Substitutions in a minibinder against RAD9A

The target is cell cycle checkpoint control protein RAD9A from Percomorphaceae, possibly a single domain of it.

Target sequence: LSCLCVCGWVCLYRPVLAKAIHSLSRIGDDLYVEPQEDGLALRSVNSSRSAYACFLFAPLFFSRYSTTSGDNFRCKMAIKSVQSVFRSLTTLEKTVEKCHIDLDEQKNRLTFTLHCKHGISHSLYSQIIQGVFHR

Starting binder: MSEEKKYQPIMTALFGHPTPNGPLFFKLEADENGEIKSKNPSPKEIEKFEIPEEVLEPFSEKGGIKSREELVEFLKKSKGSEEAVEKAKKIFLN

In silico complex, binder last:
């Protein structure tokens, strides 16, 4: 119960994040989300073994982050639901200033909160299918 | 002083795809301006990605890479192919 992970990352919104999600969606159906000690790893594997991709977002990508479990919590989710988050944001891209990414094991979700100009915020989430721990 | 500031990647991607001799991997880096650079990953860089063994199993039953140690040894011997680099750039940029 008290071992549940809550991780957060804050970054300026950059197209490279959306491009990473798009690239991973062309690789496989599942997205593996892996907190790192000082970053975030996103990966996917093609189910027919034709491709693999892993995107590691380094400390310079983030303005702030915190992890309660460090890099020992990994999870899997449907990449299509994450893609839909980023498609919904396409029309807001010019107004988005920051992206806040929250991984919450207790709520079993990954949440993207976009902070836009004029104090407007949008939150969208993707449901975790499976948690996998790795050490 | 230089117009060309030191290249500082904010995202690094490792892409792999199968060949008859096992998977080939290559690396892409992107900075905050979206400028892309590519090169062959070093063994240390592959370890940084911490690719799980169960993720490697789909790559081949017939001599594909099945462990992190095998991946590291494969990368020490391989050279990135122009074809693999172009394929990964297409995936990332499209």
């Amino acid at each position: 119960l008290s071992c549940l992970c809550v991780c957060g990352w804050v970054c300026l919104y950059r197209p490279v994040l959306a491009k990473a999600i798009h690239s991973l969606s062309r690789i496989g159906d599942d997205l593996y989300v892996e907190p790192q000690e000082d970053g975030l790893a996103l990966r996917s594997v093609n189910s027919s073994r034709s491709a693999y991709a892993c995107f590691l977002f380094a400390p310079l990508f983030f303005s702030r982050y915190s992890t309660t479990s460090g890099d020992n919590f990994r999870c899997k989710m449907a990449i299509k639901s994450v893609q839909s988050v980023f498609r919904s944001l396409t029309t807001l891209e010019k107004t988005v200033e920051k992206c806040h990414i929250d991984l919450d094991e207790q709520k079993n979700r990954l949440t993207f909160t976009l902070h836009c100009k004029h104090g407007i915020s949008h939150s969208l989430y993707s449901q975790i299918i499976q948690g996998v721990f790795h050490r | 002083m230089s117009e060309e500031k030191k290249y500082q990647p904010i995202m690094t991607a490792l892409f792999g795809h199968p060949t008859p001799n096992g998977p080939l991997f290559f690396k892409l880096e992107a900075d905050e301006n979206g400028e892309i650079k590519s090169k062959n990953p070093s063994p240390k860089e592959i370890e940084k990605f911490e690719i799980p063994e169960e993720v490697l199993e789909p790559f081949s039953e017939k001599g594909g890479i099945k462990s992190r140690e095998e991946l590291v040894e494969f990368l020490k011997k391989s050279k990135g192919s122009e074809e693999a680099v172009e394929k990964a750039k297409k995936i990332f940029l499209n």

Every structure and every effect on binding here is a computer prediction, not a measurement.

1. Problem: Is the binder mutant with G16→A and H17→M predicted to bind better or worse than the starting design? Solution: Far better, and it becomes the baseline. A16 keeps glycine's backbone hydrogen bond with target Y52, and M17, like histidine, only grazes target S50 and A51. These contacts do not explain the gain. Alanine may stiffen the binder's first strand, but neither substitution is tested alone.

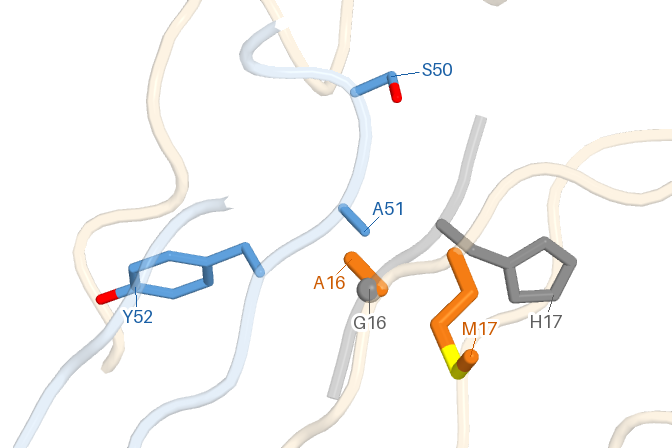
G16→A and H17→M beside target S50, A51 and Y52, with old side chains gray, new ones orange and target residues blue. These views use one predicted model apiece and draw its polar contacts as dashes; some don't hold up in repeat predictions, and the text doesn't count them.

2. Problem: What is the computed verdict on P18→L with P58→V? Solution: Favorable, and both substitutions join the baseline. P18 rested against target S50 and A51, whereas L18 forms a backbone hydrogen bond with S50, perhaps using the amide hydrogen that proline lacks. In the binder's second helix, V58 reaches target R49 and S50, where P58 had no lasting contact. Either could contribute.

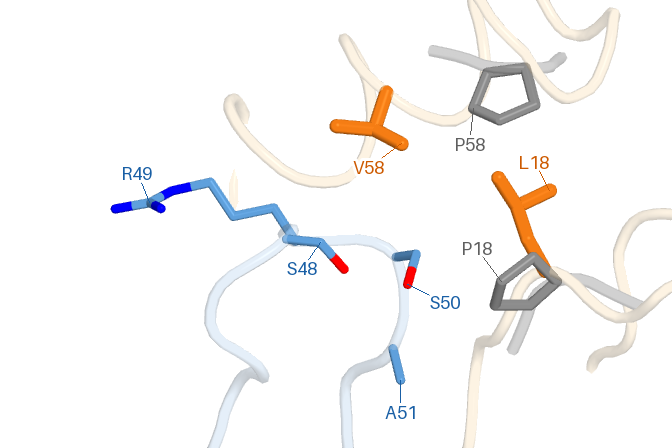
P18→L and P58→V near target S48, R49, S50 and A51.

3. Problem: Is the predicted effect of A30→V with F49→K on affinity positive, negative or null? Solution: Strongly negative, so the baseline stays. Position 30 only brushes target V16 in either form. F49, in the binder's first helix, lay against target C54 and L56 and made a backbone hydrogen bond with target Y52. K49 keeps none of this, suggesting that a charged chain suits this nonpolar patch poorly.

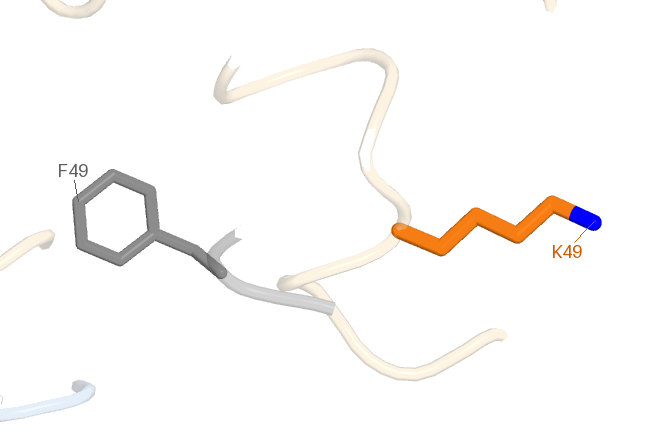
F49→K, with the old binder laid onto the new pose and no target residue near enough to draw.

4. Problem: Would M17→F with V58→P be expected to bind better or worse than the baseline? Solution: Far worse, and both are dropped. F17 touches target A51 as methionine did, while P58 keeps target R49 but loses S50. Binder K48 and F49 also part from target L56. A bulky ring or the returning proline may shift the fit, but their effects cannot be separated.

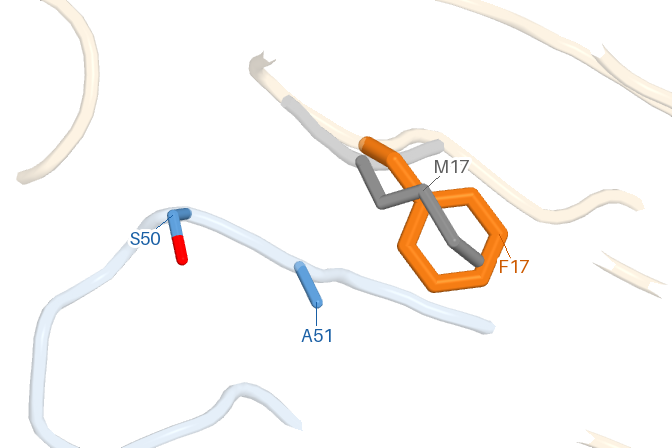
M17→F beside target S50 and A51.

5. Problem: How does the prediction judge D31→S with F49→K? Solution: Unfavorably, with weaker binding, so neither is kept. Position 31 stays clear of the target before and after. K49 merely skims target C54 and L56, which phenylalanine covered, making the lost ring the likelier cause.

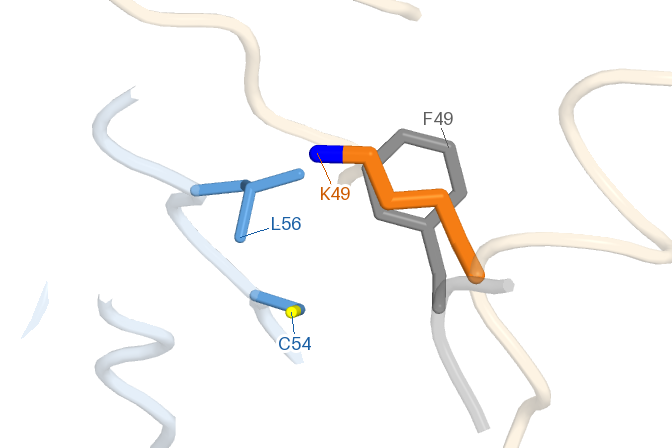
F49→K next to target C54 and L56.

6. Problem: Is the modelled effect of A13→G with F49→K positive, negative or null? Solution: Negative, and the baseline holds. A13, in the first strand, sat against target F55, which glycine hardly reaches. K49 makes a backbone hydrogen bond with target R43 but gives up target C54 and L56. Both substitutions remove nonpolar contact, so both may cost something.

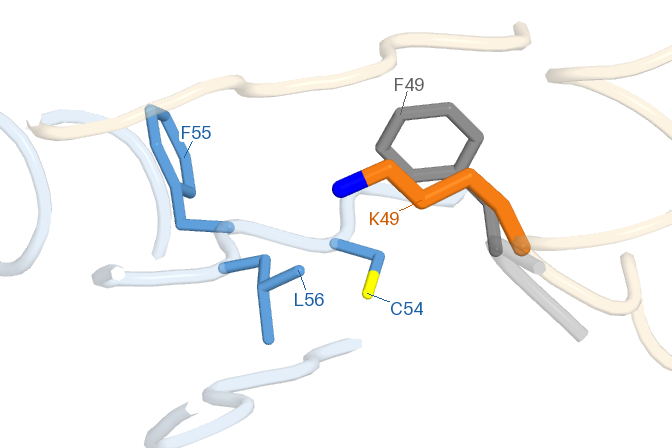
F49→K near target C54, F55 and L56.

7. Problem: Should S60→V with K62→A bind better or worse, according to the prediction? Solution: Neither; it is about the same, and the baseline is unchanged. Both positions lie in the second helix and make no lasting contact with the target in either form, which probably explains the indifference.

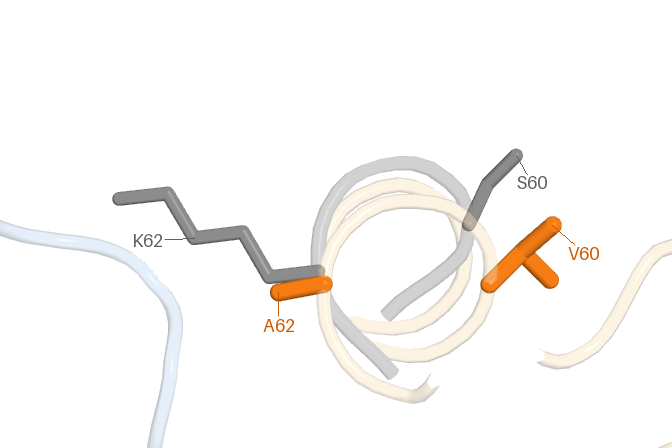
S60→V and K62→A, with no target residue near enough to draw.

8. Problem: What is the predicted verdict on A13→E with L18→N? Solution: Very unfavorable, and the pair is discarded. The baseline has A13 against target F55 and L18 backbone-bonded to target S50, but the mutant cannot be placed reliably, so its contacts are unknown. A charge beside the aromatic ring is one plausible cause.

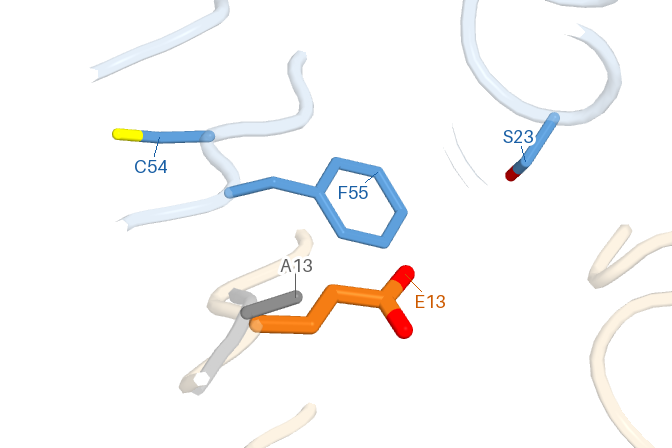
A13→E near target S23, C54 and F55.

9. Problem: Is the computed effect of A13→V with F59→E positive, negative or null? Solution: Strongly negative, so the baseline remains. Again the binder's placement is too uncertain to give contacts. Branched valine might crowd target F55 where alanine fitted, or glutamate might poorly replace the F59 ring that leaned on target S50.

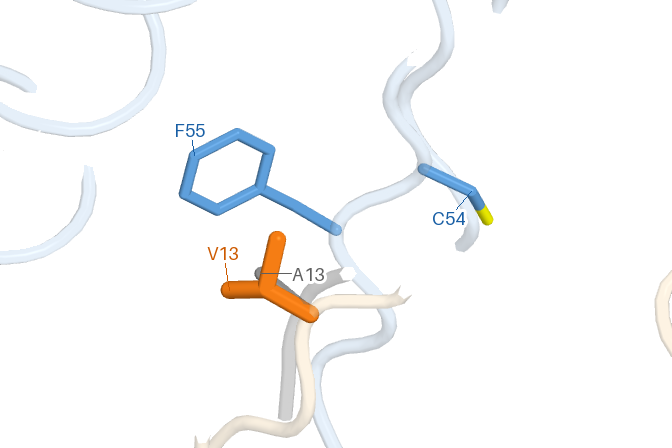
A13→V beside target C54 and F55.

10. Problem: Is F15→L with F92→L predicted to bind better or worse? Solution: About the same, and it is not carried forward. L15 keeps target A53 but loses S23 and F55. In the binder's last helix, L92 loses target R26 but retains S23, backbone hydrogen bond included, and I27. New contacts from binder L28 to target F55 and binder I36 to target K19 may compensate.

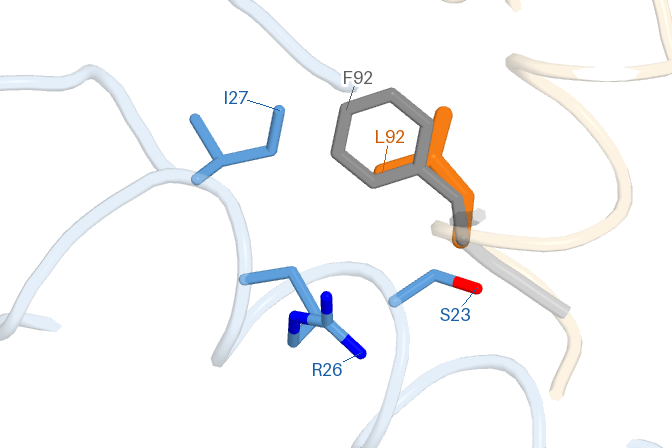
F92→L beside target S23, R26 and I27.

11. Problem: What verdict does the prediction give F49→L with E50→L? Solution: Much weaker binding, so neither is adopted. L49 touches target Y52 instead of C54 and L56. In the adjoining loop, L50 keeps a backbone hydrogen bond with target Y52 but loses glutamate's salt bridges to target R43 and R74. Those losses apparently outweigh any relief from removing a negative charge near target E34.

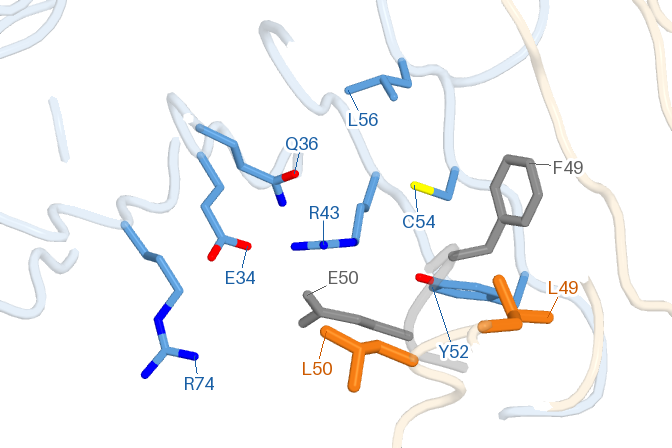
F49→L and E50→L among target E34, R43, Y52, C54, L56 and R74.

12. Problem: Is the expected effect of F15→L with F49→I positive, negative or null? Solution: Strongly negative, leaving the baseline in place. L15 again keeps only target A53, while I49 loses phenylalanine's hold on target Y52, C54 and L56. Since F15→L was tolerated in mutant 10, position 49 is the likelier cause, and being hydrophobic seems insufficient there.

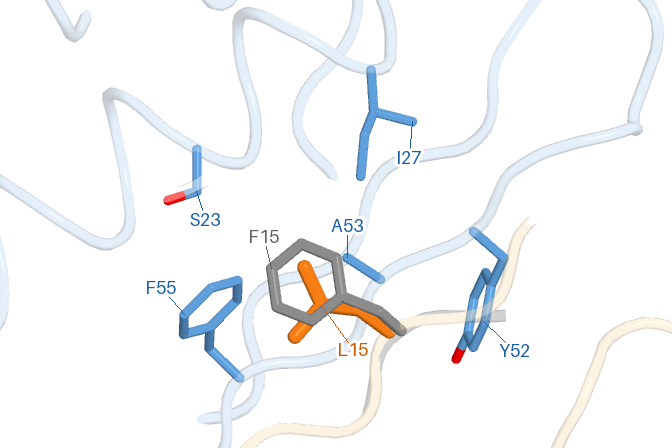
F15→L near target S23, I27, Y52, A53 and F55.

13. Problem: Would A16→Q with F92→Y bind better or worse in the model? Solution: Far worse, and both are set aside. Q16 preserves the backbone hydrogen bond with target Y52. Y92 leaves target R26 and I27 for K19, A20 and F55, still touching S23, and hydrogen bonds to the backbone of target V16 and A20. Binder M17 loses target A51. The relocated ring or the longer glutamine may disturb the fit.

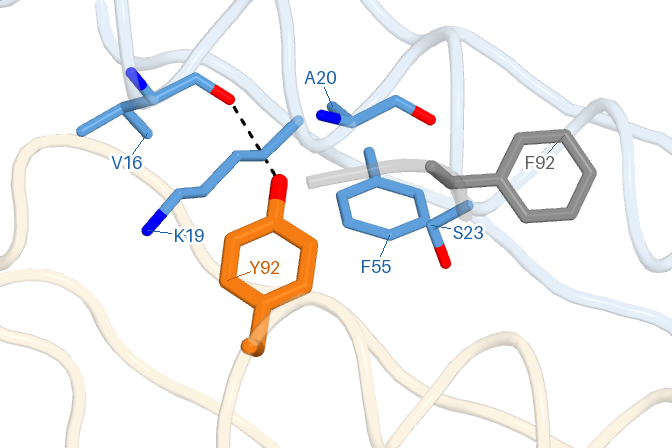
F92→Y near target V16, K19, A20, S23 and F55, with the old binder laid onto the new pose.

14. Problem: What is the modelled verdict on E32→K with K48→R? Solution: Indifferent, with no real change, so the baseline stands. Loop residue 32 keeps its backbone hydrogen bond with target Y13 despite the reversed charge. R48 rests against target L56 as lysine did, probably because both have long aliphatic stems.

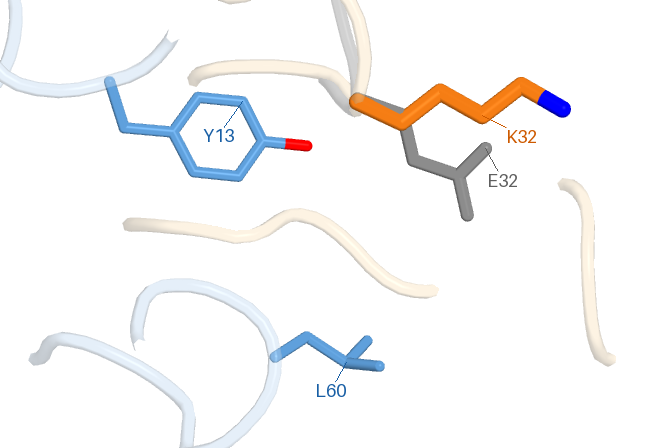
E32→K near target Y13 and L60.

15. Problem: Is the predicted effect of F92→L with N94→H positive, negative or null? Solution: Null, and neither is retained. L92 keeps the backbone hydrogen bond with target S23 but sheds the ring's contacts with target S23, R26 and I27. Terminal H94 gains a backbone hydrogen bond with target H22, which asparagine only brushed. Together with mutant 10, this suggests that the ring at 92 is dispensable.

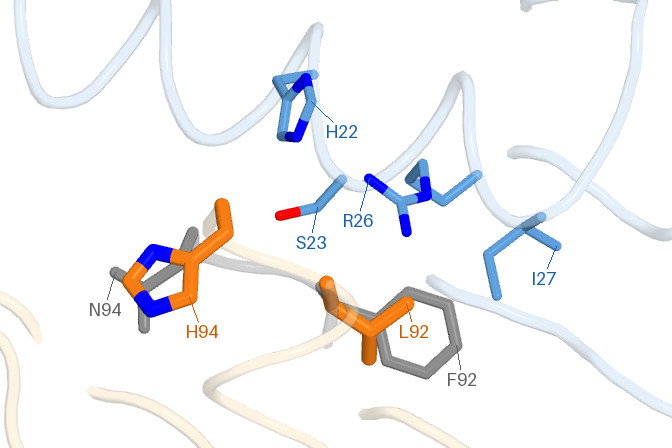
F92→L and N94→H beside target H22, S23, R26 and I27.

16. Problem: Is L14→A with I91→Y expected to bind better or worse? Solution: Neither, and the baseline is kept. A14 preserves the backbone hydrogen bond with target C54, which needs no large side chain. Y91 gains packing and a backbone hydrogen bond with target R26, which isoleucine scarcely reached, while binder F59 loses target S50. These changes may be minor or may cancel.

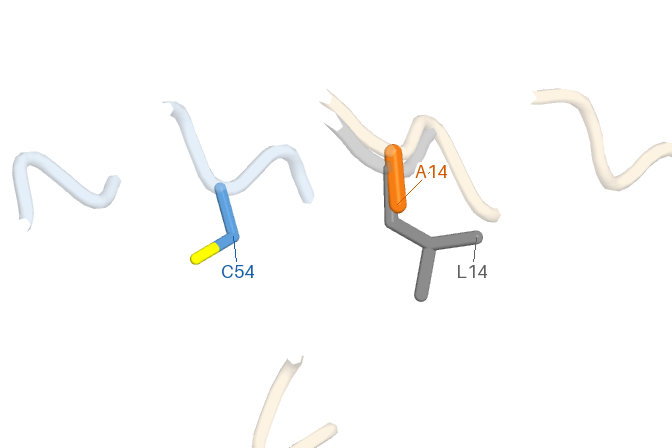
L14→A beside target C54.

The best design overall is mutant 2, which carries G16→A, H17→M, P18→L and P58→V. It has a confidently modelled interface and is predicted to bind far better than the start.

Final binder: MSEEKKYQPIMTALFAMLTPNGPLFFKLEADENGEIKSKNPSPKEIEKFEIPEEVLEVFSEKGGIKSREELVEFLKKSKGSEEAVEKAKKIFLN

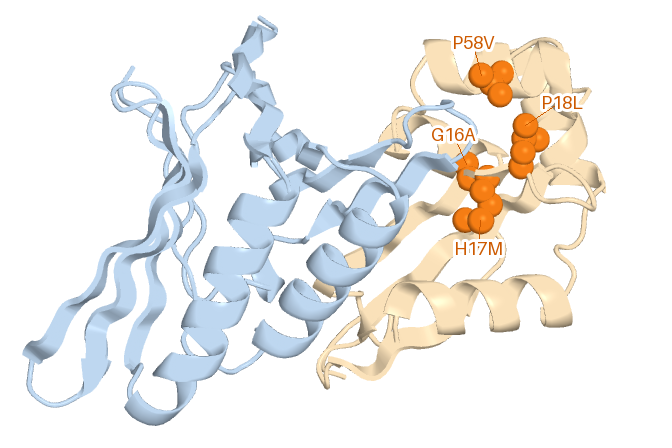
The final complex, with the target pale blue, the binder pale orange and the side chains that differ from the start as orange spheres.

The predictions favor a binder strand whose positions 10, 12, 14, 16 and 18 pair through the backbone with target A58, L56, C54, Y52 and S50. Along it they favor alanine at 13 and 16, methionine at 17 and leucine at 18, with valine at 58 in the second helix, though these were only tested in pairs. Nonpolar I10 and M11 cover target Y13, V16, F55, F57, L60 and F61, but were never varied.

The most consistent preference is phenylalanine at binder position 49, against target C54 and L56: every mutant with lysine, leucine or isoleucine there is predicted to bind more weakly. An acidic residue at 50 appears to suit target R43 and R74. Binder positions 15 and 92 tolerate leucine, and 14, 32, 48, 60, 62, 91 and 94 accept the substitutions tried. The predictions argue against replacing A13 or F49 and, less certainly, against proline at 18 or 58 and the pairs that introduce F17, N18, L50, E59, Q16 or Y92.